How can a small protein grip a helical surface where greasy side chains lie among charged ones? It must cover the nonpolar patches without stranding polar groups away from water. That is the problem a 64-residue minibinder faces on this mobilization protein from Escherichia coli.

Target sequence: MKNKRSGSEKRQRNLFIGVRVCSQDLRVIRRKAARENMSVPSWLRESAVNFNLFTWVSPVYHEKLKALGVRQKELFMAGQRPGDPEYSQCLRDIISLTEEIKNHLDKKQRWRERLIVEGLLRQPGE

Starting binder: MEEKKREIKEYLKQLPEEYRILFYAIKKRLIEKGTKPEILYTILLIVAKFMVGYYKDLFKFLNQ

Backbone model:
């Protein structure tokens, strides 16, 4: 017998990919994996394999929303409210950013539909 | 998409009325621009999460 063969000898996942990260990125990755109840390697693999390019919204847009939220909070704490020029402009900037995200995703959806028509991509859910 | 709708509903319950008004203004604007449902709810979920994050920070400050 009796090799005590671990799963490593029969693994489907016997290849290695290394990624260097800074400590801040590692903390974020660990937090996201923990949120999904996954190990970091499993979370990274599933995120890459199941990435949905056509509905993914890049971190740039999330950072822009965060910056507007910080400014909105600062203006509110300084006593500004709707009707004040700077506060009202901040609200309009938030709305405008959501329209920018819409335009970006609309382009991706048109690209997706083109790939499906050309037979380069399967339709979602068959 | 139904999962996103359910998540959005749970986030909205956490918001004061003023912020729910802003959320619905954004939703109405995106619908008026002909935003398809998959894209609409992707954006609305991002907005709802953003608003809850902002409100929770402000609420903690006001209750100190």
């Amino acid at each position: 017998m009796k090799n005590k063969r671990s799963g490593s000898e029969k693994r489907q996942r016997n290849l290695f990919i290394g990624v260097r990260v800074c400590s801040q990125d590692l903390r974020v990755i660990r937090r996201k994996a923990a949120r999904e109840n996954m190990s970091v390697p499993s979370w990274l693999r599933e995120s890459a394999v199941n990435f949905n390019l056509f509905t993914w919204v890049s971190p740039v847009y999330h950072e822009k929303l965060k910056a507007l939220g910080v400014r909105q909070k600062e203006l509110f704490m300084a006593g500004q409210r709707p009707g004040d020029p700077e506060y009202s402009q901040c609200l309009r900037d938030i709305i405008s950013l959501t329209e920018e995200i819409k335009n970006h995703l609309d382009k991706k959806q048109r690209w997706r539909e083109r790939l499906i028509v050309e037979g380069l991509l399967r339709q979602p859910g068959e | 998409m139904e999962e996103k709708k359910r998540e959005i509903k749970e986030y909205l319950k956490q918001l004061p009325e003023e912020y729910r008004i802003l959320f619905y203004a954004i939703k109405k604007r995106l619908i008026e621009k002909g935003t398809k449902p998959e894209i609409l709810y992707t954006i609305l979920l991002i907005v709802a999460k953003f608003m809850v994050g902002y409100y929770k920070d402000l609420f903690k400050f006001l209750n100190q």

Every structure here, like every gain, loss or tie, is a computational estimate rather than a measurement. Each mutant is made by editing the incumbent, the best binder so far.

## Mutant 1

Do F50H and F61A cost us anything in binding?

Result: No, predicted binding improves, and both edits carry forward. On binder helix 3, Phe50 lies against target Leu65, Gly69 and Ile94. His50 keeps Leu65 and hydrogen-bonds to target His62, while Ala61 gives up most contact with target Met77. The new bond may outweigh the lost packing, but neither edit is tested alone.

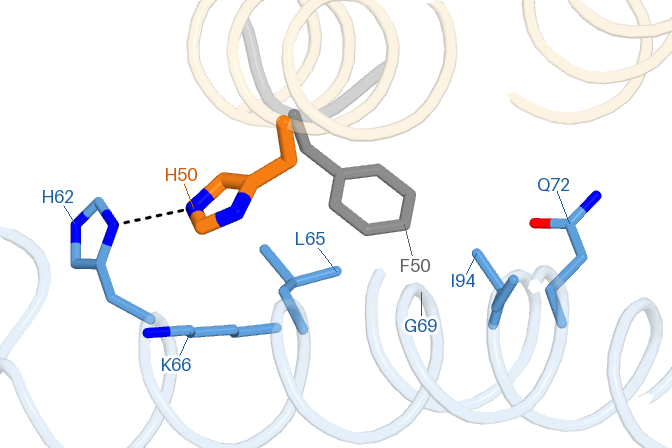
F50H near target His62, Leu65 and Ile94, with the old side chain gray, the new one orange and target residues blue. Here and below, any dashes link polar atoms that lie close in one sampled model; only those that persist from model to model count as bonds in the text.

## Mutant 2

Suppose we introduce R29N and I39F. What happens to binding?

Result: Probably little, so the incumbent stays. Binder Asn29 trades a salt bridge with target Glu99 for a hydrogen bond, and binder Lys36 loses its bridge to target Glu113. Binder Phe39 reaches beyond target Leu105 to Thr55 and Gln109, perhaps compensating.

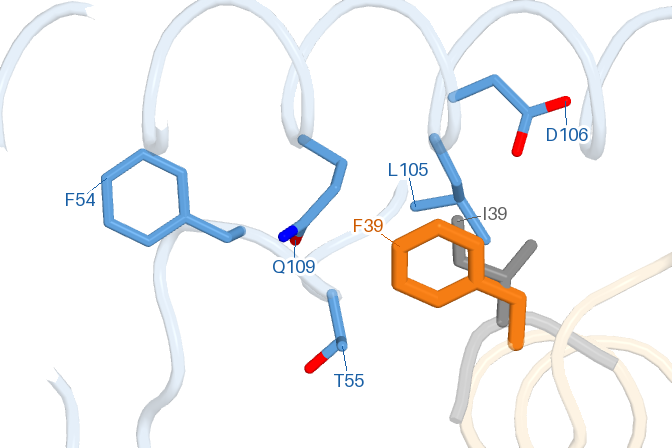
I39F beside target Thr55, Leu105 and Gln109.

## Mutant 3

Should we prioritize Y19N?

Result: No particular reason; predicted binding is about level, and we keep Tyr19. Its ring rests against target Gln72, whereas asparagine hydrogen-bonds there, apparently an even exchange.

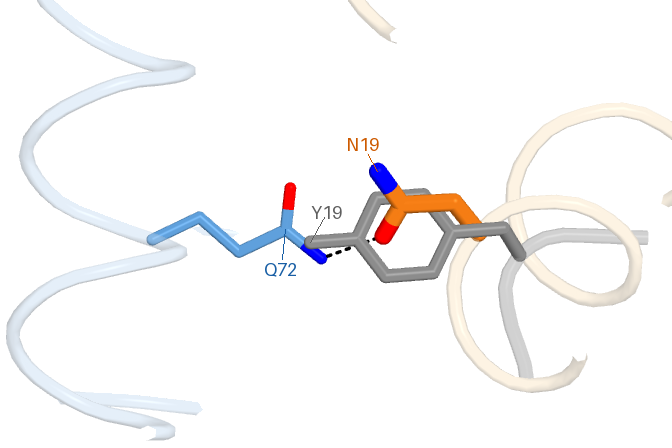
Y19N beside target Gln72.

## Mutant 4

Is complex formation favoured or disfavoured by I46Q?

Result: Strongly disfavoured in the prediction. Binder Ile46 nestles against target Val57 and His62. Glutamine hydrogen-bonds to His62 but loses Val57, suggesting that a polar bond cannot replace nonpolar packing here.

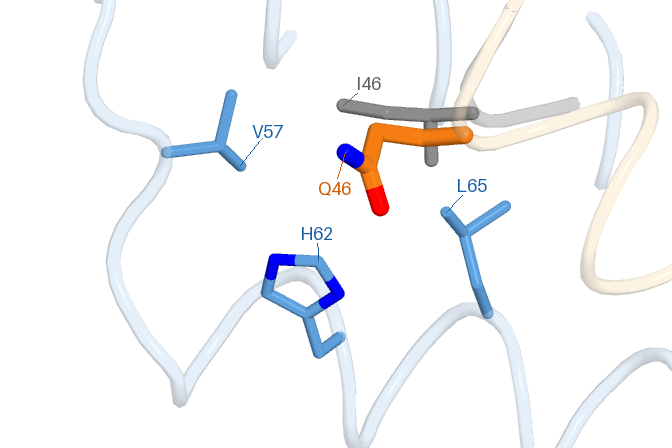
I46Q near target Val57, His62 and Leu65.

## Mutant 5

Which binds more tightly, the incumbent or a mutant carrying L22M and I26M?

Result: The incumbent is predicted to. These positions on binder helix 2 still touch target Leu91 and Thr98, respectively, so the contacts do not explain the drop. Methionine's flexibility may make it costlier to hold in place.

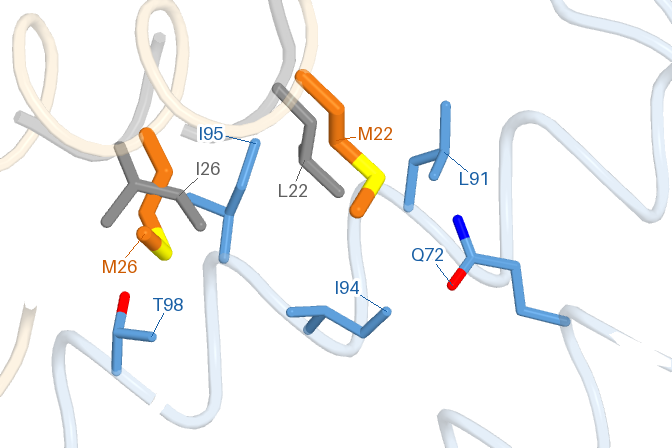
L22M and I26M facing target Leu91, Ile95 and Thr98.

## Mutant 6

Is there a binding cost to I26Y with K36S?

Result: Yes, modelled binding falls. Binder Tyr26 only grazes target Thr98, where isoleucine sits snugly, and Ser36 loses the salt bridge to target Glu113. The binder shifts, gaining contacts elsewhere but breaking its Arg29 bridge to target Glu99. The ring may be too bulky, though the edits are not separated.

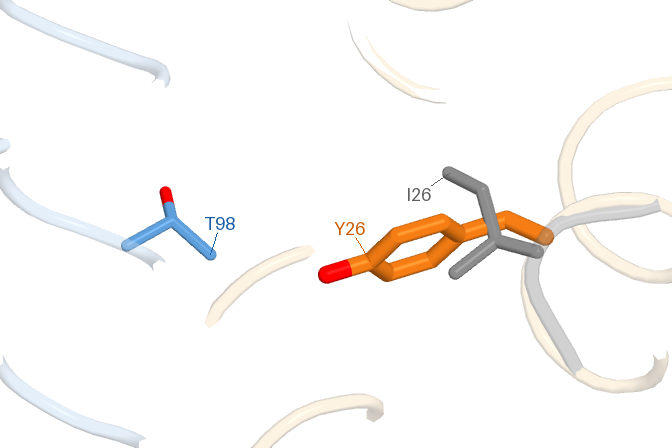
I26Y near target Thr98, with the old binder laid onto the new pose.

## Mutant 7

If we introduce L30H and I46K, how does binding respond?

Result: It probably weakens greatly. In the incumbent, Leu30 meets target Glu99 and Lys102, and Ile46 covers target Val57. The mutant cannot be placed reliably, so its contacts are unknown. Burying lysine's charge is one plausible penalty.

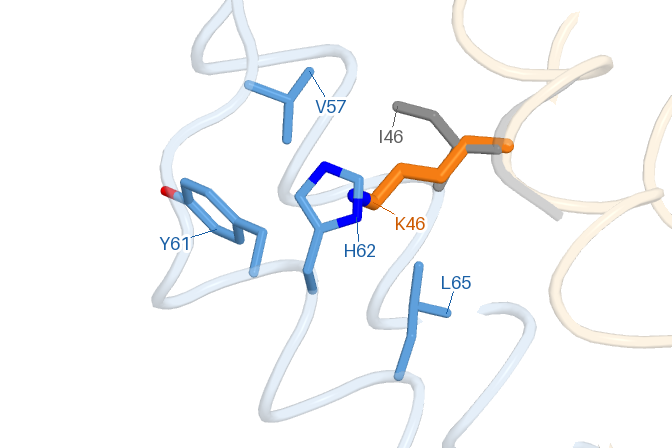
I46K near target Val57 and His62, with the mutant laid onto the incumbent's pose.

## Mutant 8

Do Y11E and L58F deserve priority?

Result: Not especially; expected binding hardly moves, and neither is kept. Binder position 11 has no lasting target contact either way. At binder position 58, phenylalanine exchanges target Phe76 for Lys73 and Met77, seemingly packing of similar worth.

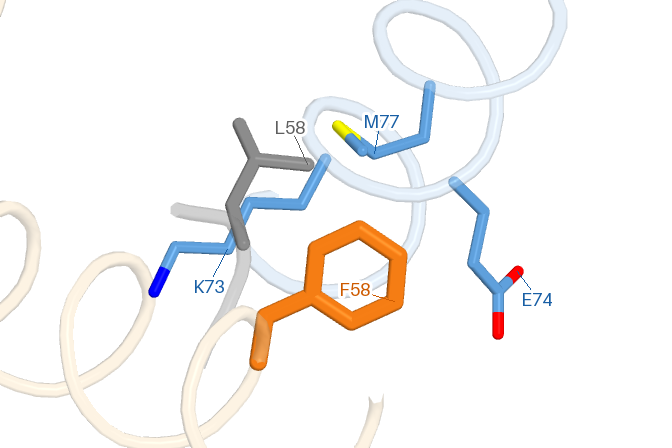
L58F near target Lys73 and Met77, with the old binder laid onto the new pose.

## Mutant 9

Does I46P favour or disfavour the complex?

Result: It is predicted to disfavour it heavily. Proline retains target His62 but loses Val57, and new contacts elsewhere do not rescue it. Lacking a backbone amide hydrogen, it may also distort binder helix 3.

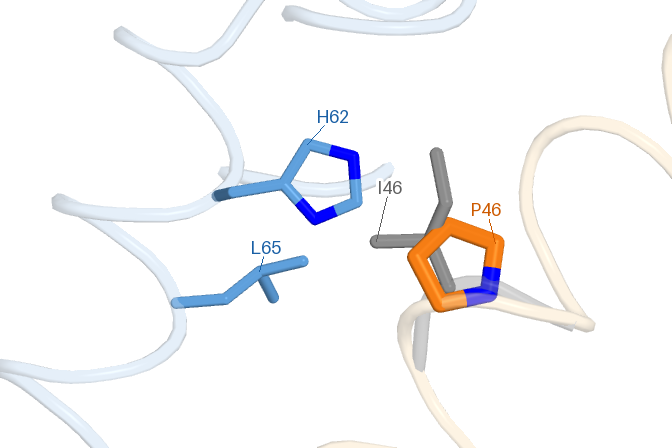
I46P near target His62 and Leu65, with the old binder laid onto the new pose.

## Mutant 10

Compare I39E plus V47T with the incumbent: which holds the target more tightly?

Result: The incumbent, by a wide computed margin. Binder Glu39 still meets target Leu105 but brings negative charge close to target Asp106. Binder position 47 only brushes target Thr98 before and after. Repulsion is a likely contributor, although threonine could also matter.

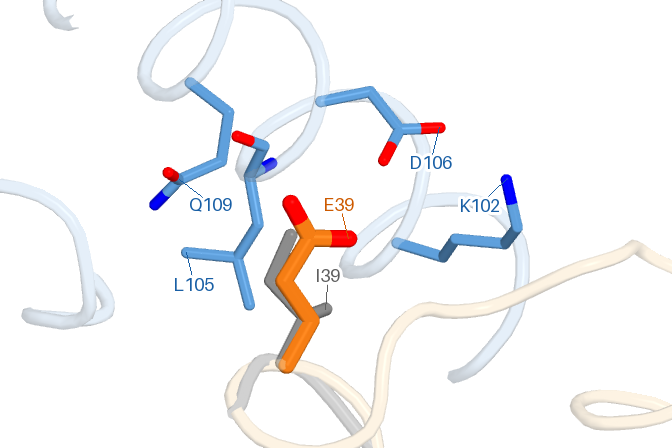
I39E beside target Leu105 and Asp106.

## Mutant 11

Do we sacrifice any binding with E18Q and K36S?

Result: No, predicted binding rises, and this becomes the incumbent. Binder Gln18 settles against target Phe76, which glutamate scarcely reaches, while Ser36 gives up the bridge to target Glu113. A neutral amide may suit the aromatic surface better, but credit belongs to the pair.

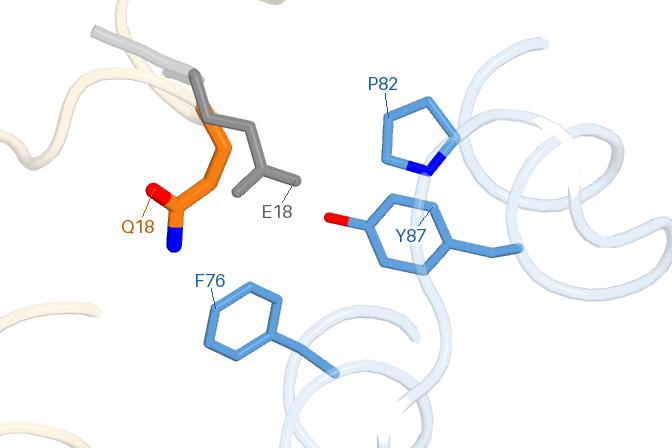
E18Q near target Phe76, Pro82 and Tyr87.

## Mutant 12

Suppose we make Q18E and I46L. What becomes of binding?

Result: It likely stays about the same, so neither edit is adopted. Binder Leu46 preserves contact with target Val57 and His62 and adds Leu65. Binder Glu18 keeps target Phe76 this time, which cautions against crediting the previous gain to glutamine alone.

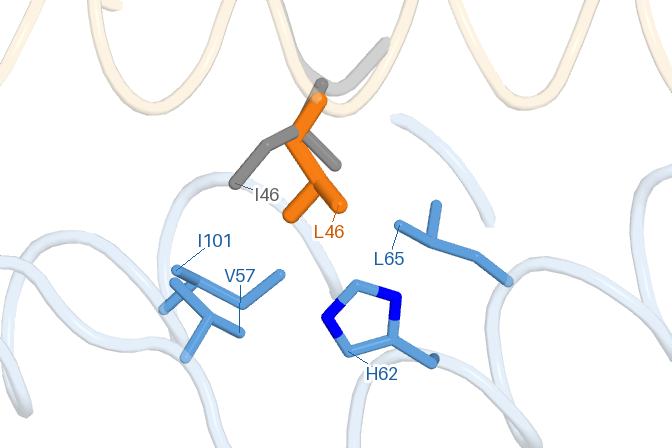
I46L among target Val57, His62 and Leu65.

## Mutant 13

Should E38R with I39W go high on our list?

Result: No; predicted binding falls sharply, and no dependable arrangement emerges. The incumbent's Glu38 pairs with target Arg112, and its Ile39 fits against target Leu105 and Asp106. Arginine could repel and tryptophan could crowd, but both explanations are inferences.

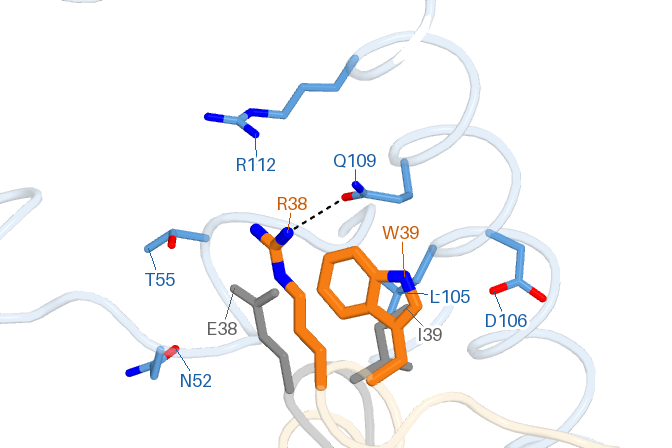
E38R and I39W near target Leu105, Asp106 and Arg112.

## Mutant 14

Is complex formation helped or hindered by A25E and L58F?

Result: Neither, by prediction, and the incumbent stands. Binder position 25 remains at the fringe of target Ile95. Binder Phe58 keeps target Lys73 and again swaps Phe76 for Met77, with no evident advantage.

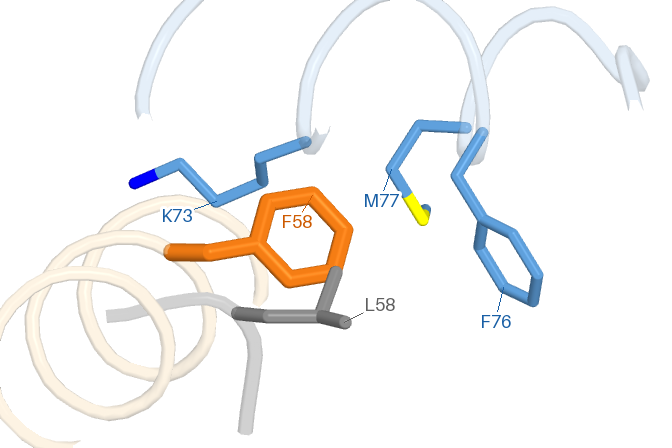
L58F beside target Lys73, Phe76 and Met77.

## Mutant 15

Which is the tighter binder, the incumbent or E38L with L62K?

Result: They look equivalent in the model, so we keep the incumbent. Binder Leu38 retains target Thr55 without the salt bridge to Arg112, suggesting that bridge is dispensable. Neither residue at binder position 62 engages the target consistently.

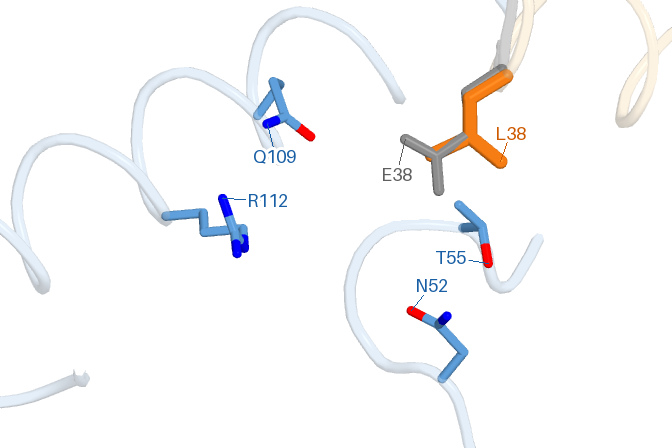
E38L near target Thr55 and Arg112.

## Mutant 16

Does Y54W cost us any binding?

Result: No, it gains predicted binding and is kept. Binder Tyr54 hydrogen-bonds to the backbone of target Leu65 and Lys66 and rests on Lys66 and Gly69. Tryptophan gives up Lys66, keeps the Leu65 bond and Gly69 contact, and adds packing against target Leu65 and Ile94. Its larger ring plausibly covers more nonpolar surface while still donating a hydrogen bond. Elsewhere, binder Tyr19 now bonds to target Gln72, and binder Leu62 meets target Met77.

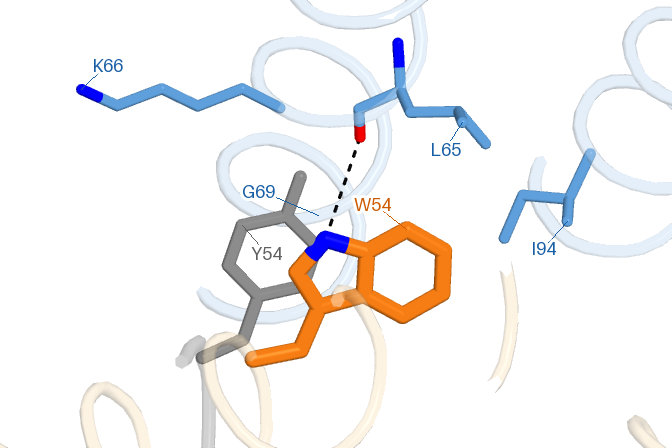
Y54W among target Leu65, Lys66, Gly69 and Ile94.

## What this target wants

The best design carries E18Q, K36S, F50H, Y54W and F61A. It is predicted to bind far better than the start, with a confidently modelled interface.

Final binder: MEEKKREIKEYLKQLPEQYRILFYAIKKRLIEKGTSPEILYTILLIVAKHMVGWYKDLFKALNQ

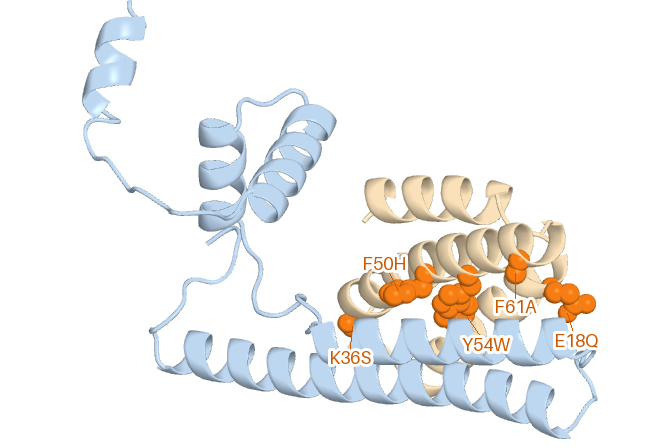
The final complex, with the target pale blue, the binder pale orange and side chains that differ from the start as orange spheres.

On binder helix 3, the predictions favour isoleucine or leucine at 46 against target Val57 and His62, and nonpolar residues at 39 and 43 around target Leu105. They also favour rings that both pack and hydrogen-bond: Trp54, the only gain traced to a single edit, and His50, tested alongside Ala61. Position 58 appears to accept leucine or phenylalanine.

On binder helix 2, the favoured design keeps branched Leu22 and Ile26 against target Leu91, Ile95 and Thr98, with Arg29 paired to target Glu99. Salt bridges from binder positions 36 and 38 seem optional.

The predictions argue against glutamine or proline at binder position 46. With less certainty, because these edits come in pairs, they also discourage lysine at 46, glutamate or tryptophan at 39, arginine at 38, tyrosine at 26, and methionines at 22 and 26.